User: The target is bacterial peptide deformylase.

Target sequence: MLRRPAEPVVAFDHTLETLAQDLVDSLYAHKGAIGLAAPQIGVSLRVMVIDMTANTTRDRPRVLVNPVIVAQSRQKSVREGCLSFPDYLANVRRCLRVHFVARDPFGNVVEDHVEGLEAVCVQHELDHLDGVLMIDRVNSLNSDWIRRTNS

Starting binder: LKELAREINYLWGELVRHVRIGHNMRQAPDYSPDGEDYQRVKRIKDAVDREHVRLQRLYVRLFAALQ

Predicted starting complex, target first:
């Protein structure tokens, strides 16, 4: 299930609006998370949520529908966590600049250039939509797959 | 209804393709935001966007009518 690519959204209707709200609610239910993809809550659709304020003010949720990265640059090794692997962190190669296009849940086009942690989050959540798990991005399990201490 | 969904997905792909073309134009050393080639790509992107939205609204109406 999680390794299958999620399906594109075709109908922008009340069911999509409900999914968008469910994603936001689920994001805010997971302490420390700043992004979530629909497959992680059992829905195989290309929808994700990011809120860079999720662990502070919770006032800037972005629900992205059918997102696509059109360009990326500034690749670095970054340390990431994932709700699918609660006891682990991974060192993963990510781009720190991302240009993407998507729609919001109301059907408006969203085109943006994001940097830093937000760029990493977009790539991380898009991997979930593509059926790519965080462990799939690890080069060396010995050095880049890290068990959390004080779990 | 399947044919409409297929056309909707095709237009999304075309919108993305034109966003990517515009990005690549911005990387050229002779890029001008007022240049005719860039403005043409932008106009096509906007027209594809409008048609994609129109078809999505149609799809929702037809899907609701079949309920």
């Amino acid at each position: 299930m999680l390794r299958r690519p999620a399906e594109p959204v075709v109908a922008f209707d009340h069911t999509l609006e409900t999914l968008a709200q469910d994603l936001v609610d689920s994001l805010y239910a997971h302490k420390g998370a700043i992004g979530l993809a629909a497959p992680q809550i059992g829905v195989s659709l290309r929808v994700m949520v990011i809120d860079m304020t999720a662990n502070t003010t919770r006032d800037r949720p972005r629900v992205l529908v059918n997102p696509v990265i059109v360009a990326q640059s500034r690749q670095k090794s970054v340390r990431e966590g994932c709700l699918s692997f609660p006891d682990y962190l991974a060192n993963v190669r990510r781009c720190l600049r991302v240009h993407f296009v998507a729609r919001d849940p109301f059907g408006n086009v969203v085109e943006d250039h994001v940097e830093g942690l937000e760029a990493v989050c977009v790539q991380h959540e898009l991997d979930h939509l593509d059926g790519v798990l965080m462990i799939d991005r690890v080069n060396s399990l010995n050095s880049d797959w890290i068990r959390r201490t004080n779990s | 209804l399947k044919e409409l969904a297929r056309e909707i997905n095709y237009l999304w792909g075309e919108l993305v393709r034109h966003v990517r073309i515009g990005h690549n134009m911005r990387q050229a050393p002779d890029y001008s935001p007022d240049g005719e080639d860039y403005q043409r790509v932008k106009r096509i992107k906007d027209a594809v966007d409008r048609e994609h939205v129109r078809l999505q609204r149609l799809y929702v109406r037809l899907f609701a009518a079949l309920q």

Reply: Every structure and binding outcome here comes from prediction, not measurement.

User: Does L15Y+Q27H make this a better or a worse binder?

Reply: A better one, as predicted, so it becomes the baseline. Leu15, in the binder's first helix, only grazes the target's strands, whereas the larger Tyr15 packs against Val101 and Val109 there. Neither Gln27 nor His27 makes a lasting contact. The tyrosine is the likelier cause, though this pair alone cannot establish that.

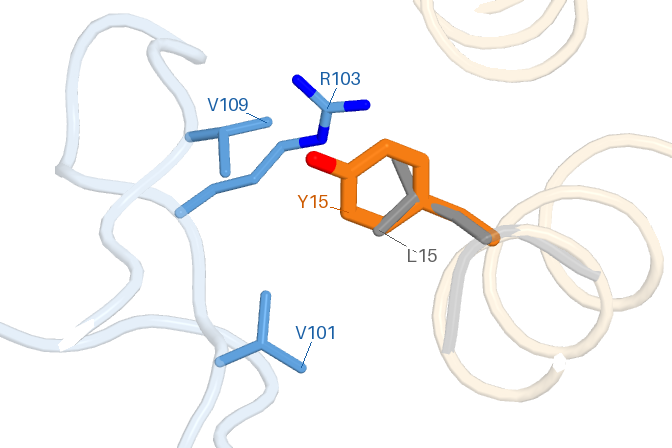
L15Y near target Val101, Arg103 and Val109, with the old side chain gray, the new one orange and target residues blue. Each close-up shows one of several predicted models, with close polar atoms joined by dashes; the text counts only contacts that most of the models share.

User: If Y59R is the only difference from the baseline, does binding stay the same?

Reply: No, predicted binding falls sharply. Tyr59, in the second helix, rests on the target's loop residues Val10 and Ala11. With arginine, no reliable complex emerges, perhaps because a flexible, charged side chain suits that nonpolar patch poorly.

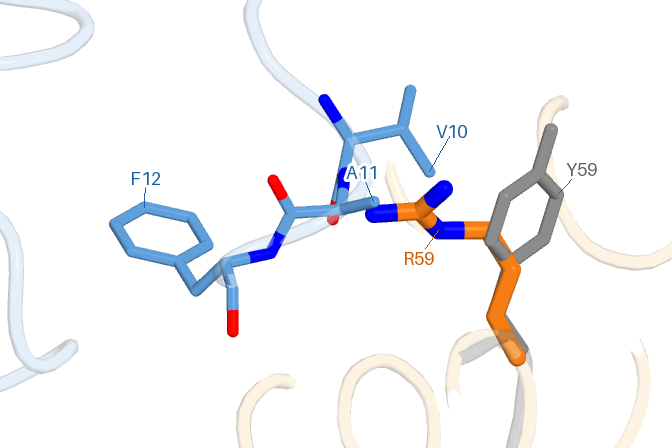
Y59R laid onto the earlier design's pose, near target Val10, Ala11 and Phe12.

User: Is binding preserved, improved or reduced after Y15K+Y59R?

Reply: Greatly reduced in the prediction. Both rings that cover target valines give way to positive charges, and the binder's placement becomes uncertain. Y59R is already damaging alone, so this says little about Lys15.

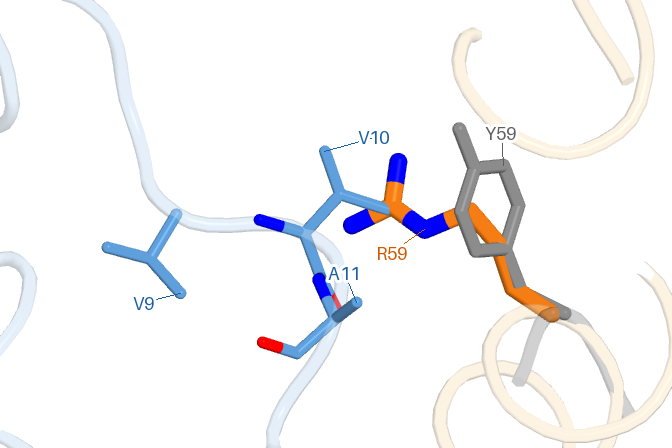
Y59R laid onto the earlier design's pose, near target Val9, Val10 and Ala11.

User: Does Y15L tighten or loosen binding?

Reply: It is predicted to loosen it. Leucine gives up the packing on target Val101 and Val109, and salt bridges gained elsewhere with target Glu111 do not compensate. Since His27 is still present, this isolates the benefit of Tyr15, which probably comes from its reach.

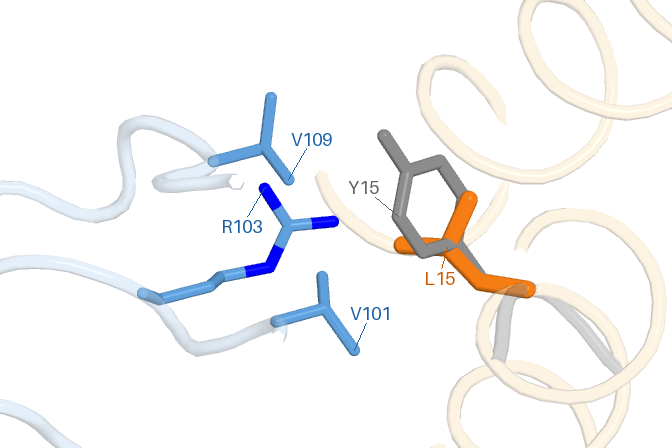
Y15L beside target Val101, Arg103 and Val109.

User: Is the binder better or worse with A5L+R26I?

Reply: Much worse, by prediction. In the first helix, Ala5 touches target Val10, while Arg26 only skirts target His99, Glu111 and His113. The candidate has no dependable binding position, and the effects of the two changes cannot be separated.

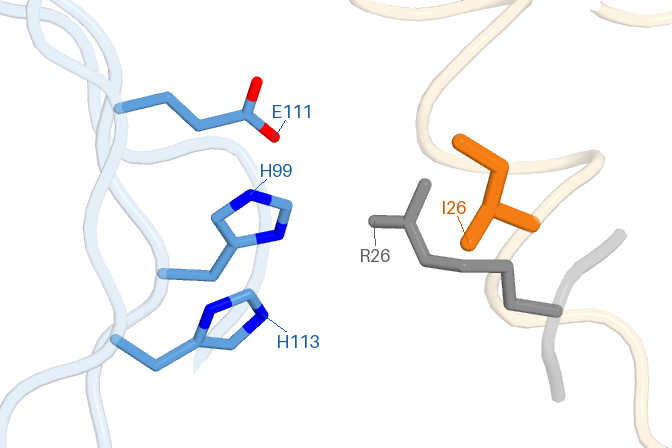
R26I laid onto the earlier design's pose, near target His99, Glu111 and His113.

User: Would binding remain the same with R20N+Q56E?

Reply: No, it is expected to drop steeply. The binder's Arg20 hydrogen-bonds to the target backbone at Ile69 and Val70, and its Gln56 lies against target Phe12. The candidate cannot be placed with confidence. Asparagine may be too short to reach that backbone, but either change could be responsible.

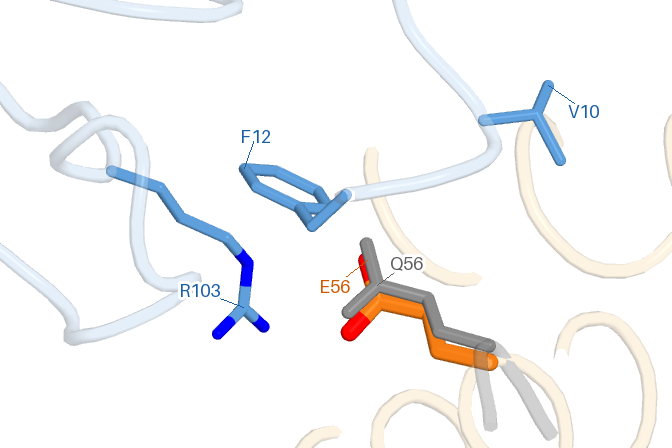
Q56E near target Val10, Phe12 and Arg103.

User: Does A5K preserve, improve or reduce binding?

Reply: Predicted binding is preserved, and the baseline stays as it is. Lysine packs on target Val10 just as alanine does, presumably through its hydrocarbon stem, so this position has some room for a longer side chain.

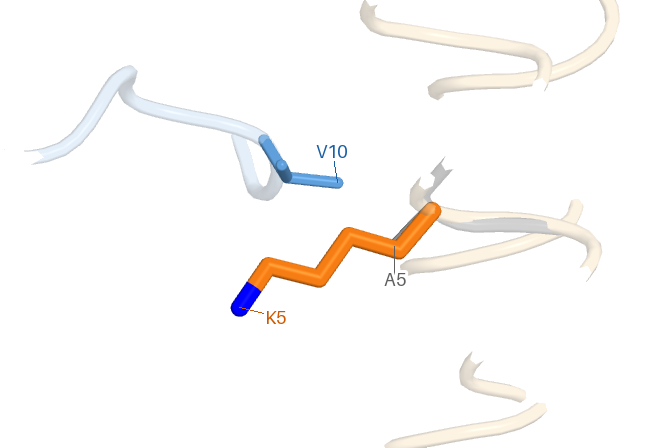
A5K beside target Val10.

User: With W12H, is binding tighter or looser?

Reply: Far looser, as modelled. The binder's Trp12 spreads over target Asn66, Val101, Ala102 and Arg103, and hydrogen-bonds to the Asn66 backbone. Histidine yields no convincing complex. Its smaller, more polar ring probably cannot cover that surface and reach the backbone at once.

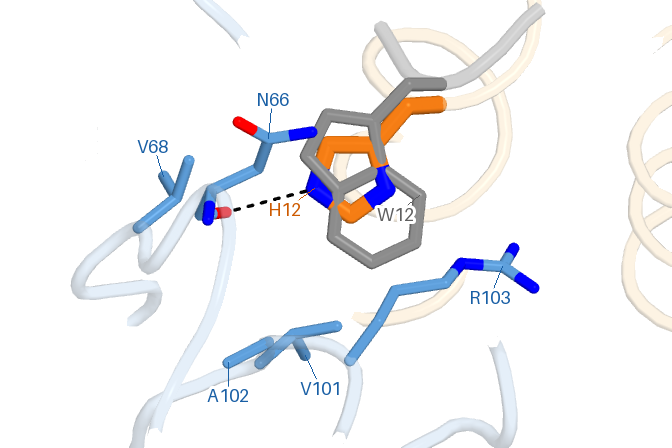
W12H among target Asn66, Val68, Val101, Ala102 and Arg103.

User: Does D49W give a better binder or a worse one?

Reply: A far worse one is predicted. Asp49, in the second helix, forms a salt bridge with target Arg103. Tryptophan removes the charge and adds bulk, and either could explain why the binder no longer settles into a clear position.

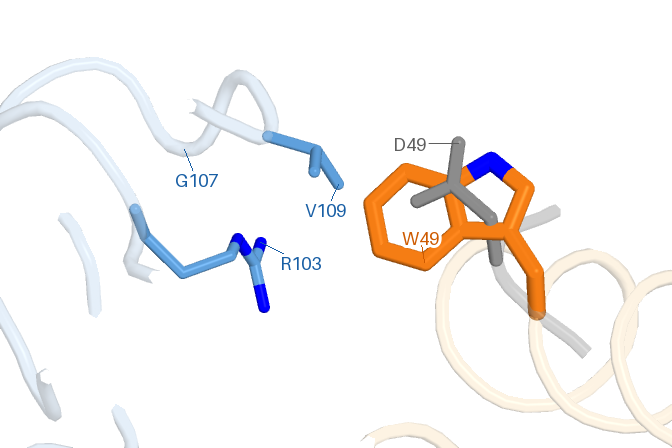
D49W near target Arg103, Gly107 and Val109.

User: If only N9W+V53D differs from the baseline, is binding unchanged?

Reply: No, computed binding decreases greatly. Trp9 keeps Asn9's contact with target Pro8 and adds Asn66, while Asp53 forms a salt bridge with target Arg103, which Val53 hardly reaches. The binder's His23 also loses its packing on target His99 and gains Val70. These mostly favorable-looking contacts do not explain so large a loss.

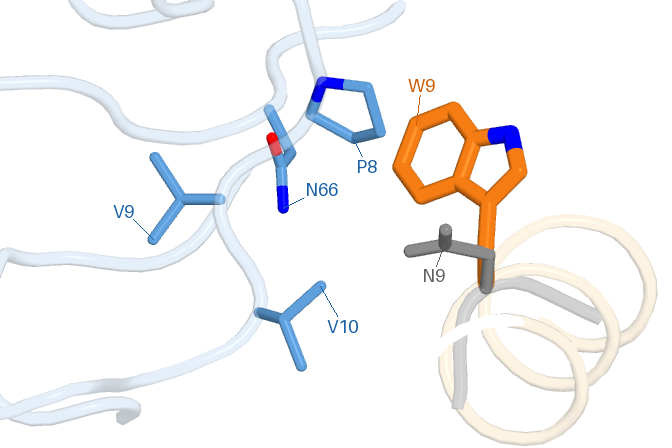
N9W near target Pro8, Val9, Val10 and Asn66.

User: Following V19E+K45R, is binding preserved, improved or reduced?

Reply: Strongly reduced, according to the prediction. The binder's Val19 packs on target Val70, whereas Glu19 lies against His99 and Val101, near the like charge of target Glu111. Arg45 loses Lys45's faint contact with Glu111, and Tyr15 comes off Val101. Charge repulsion is a plausible cause, though neither change is tested alone.

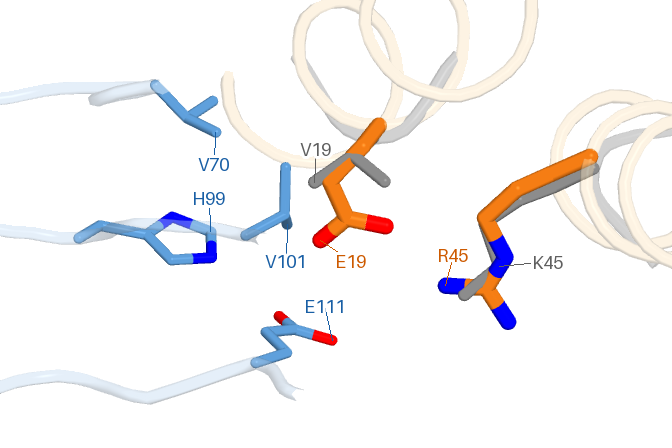
V19E+K45R near target Val70, His99, Val101 and Glu111.

User: Is binding tightened or loosened by D49E?

Reply: Loosened a great deal, going by the model. Glutamate keeps the charge that pairs Asp49 with target Arg103, yet the complex becomes uncertain. One extra methylene is the only difference, which suggests that length matters here and charge is not enough.

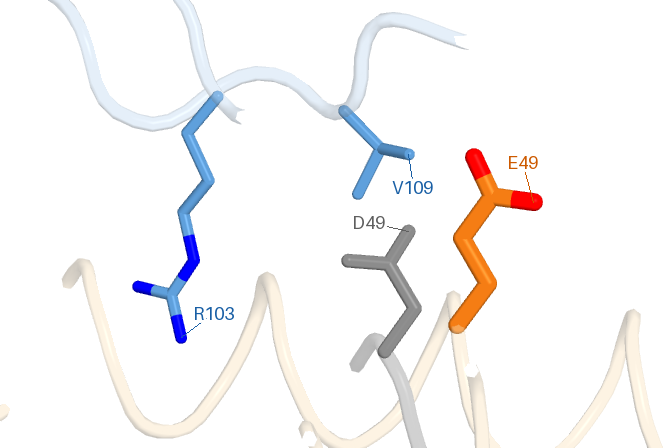
D49E beside target Arg103 and Val109.

User: Does Y59E leave the binder better or worse?

Reply: Much worse in the prediction, with no trustworthy placement. The tyrosine ring on target Val10 and Ala11 is replaced by a carboxylate, so this patch seems to accept a negative charge no better than a positive one.

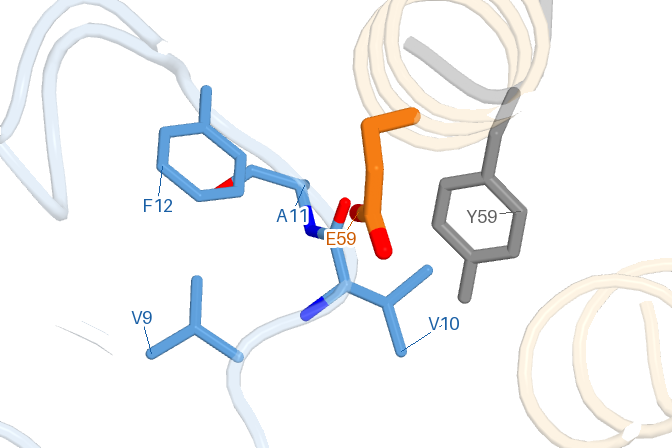
Y59E laid onto the earlier design's pose, near target Val9, Val10, Ala11 and Phe12.

User: With D49Y alone, does binding stay the same?

Reply: No, the predicted decrease is large. Tyrosine cannot form Asp49's salt bridge with target Arg103, and no firm binding position emerges. Taken with tryptophan and glutamate, this suggests a need for a short acidic side chain.

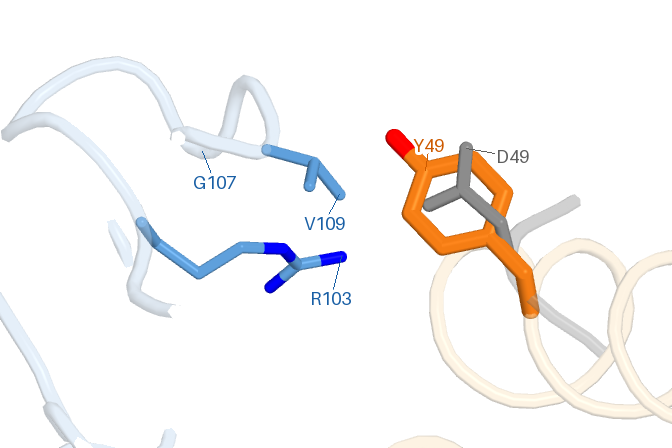
D49Y near target Arg103, Gly107 and Val109.

User: Is binding preserved, improved or reduced with Y59F?

Reply: The prediction has it heavily reduced, without a reliable complex. Phenylalanine keeps the ring that lies on target Val10 and Ala11, so nonpolar packing cannot be the whole story at position 59. The hydroxyl appears to matter, although the contacts do not show why.

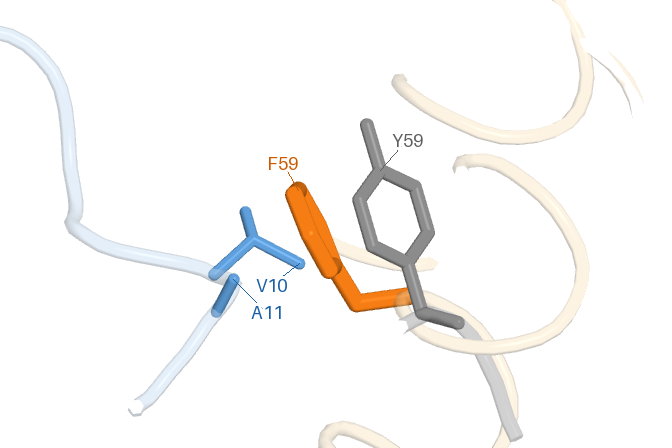
Y59F beside target Val10 and Ala11.

User: Does Q56E by itself tighten or loosen binding?

Reply: It tightens predicted binding and joins the baseline. Glu56, in the second helix, keeps glutamine's packing on target Phe12 and adds a hydrogen bond to that residue's backbone. A carboxylate is a good acceptor for a loop's backbone NH, which may explain the gain. This also points to R20N as the harmful part of R20N+Q56E.

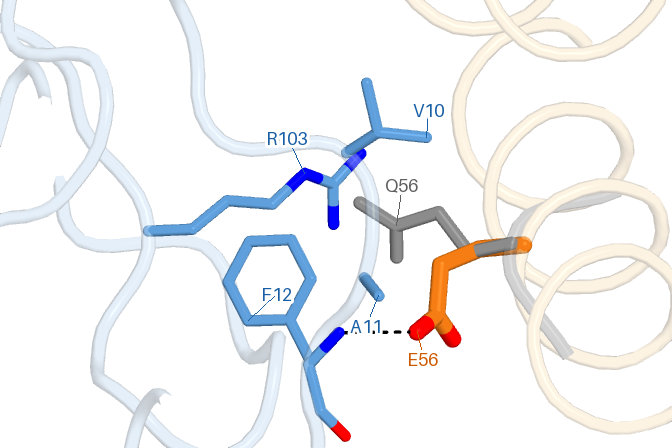
Q56E near target Val10, Ala11, Phe12 and Arg103.

User: Does R26E make for a better or a worse binder?

Reply: A better one is predicted, and the change is kept. In the current baseline, the binder's Arg26 forms a salt bridge with target Glu111. Glu26 has no persistent target contact, but the binder's Lys45 now pairs with Glu111. The benefit may be indirect, with the arginine no longer competing for that partner.

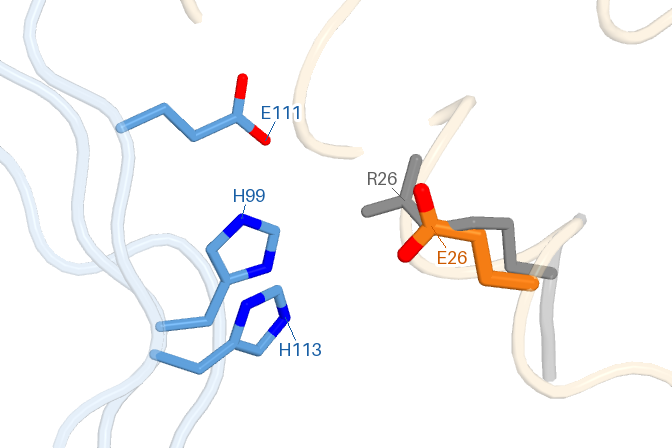
R26E near target His99, Glu111 and His113.

User: Which design is best overall?

Reply: The one carrying L15Y+R26E+Q27H+Q56E. It is predicted to bind far better than the starting design, with a confidently modelled interface.

Final binder: LKELAREINYLWGEYVRHVRIGHNMEHAPDYSPDGEDYQRVKRIKDAVDREHVRLERLYVRLFAALQ

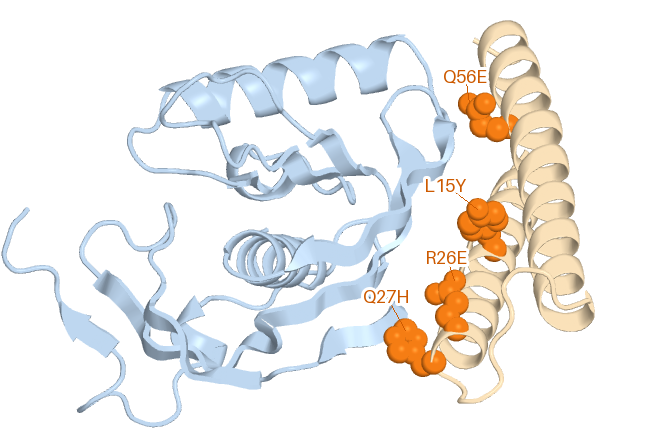
The whole final complex, with the target pale blue, the binder pale orange and the side chains that differ from the start as orange spheres.

User: What does this target want from a binder?

Reply: The predictions favor large aromatics from the first helix over the target's strands: Trp12 across Val101 to Arg103, bonded to the Asn66 backbone, and Tyr15 on Val101 and Val109. Alongside them, the binder's Val16 and Val19 cover target valines, Arg20 reaches the target's Ile69 backbone, and His23 hydrogen-bonds to target His99.

From the second helix, they favor a short acid, Asp49, against target Arg103, and Lys45 paired with target Glu111, apparently helped by glutamate in place of the binder's Arg26. On the target's Val10 to Phe12 loop, they favor Glu56 as a backbone acceptor and specifically tyrosine at 59. Binder position 5 tolerates alanine or lysine.

They argue against shrinking the rings at 12 or 15, enlarging Asp49 and replacing Tyr59, even with phenylalanine. On the weaker evidence of paired changes, they also disfavor shortening Arg20 or placing an acid at binder position 19, close to target Glu111.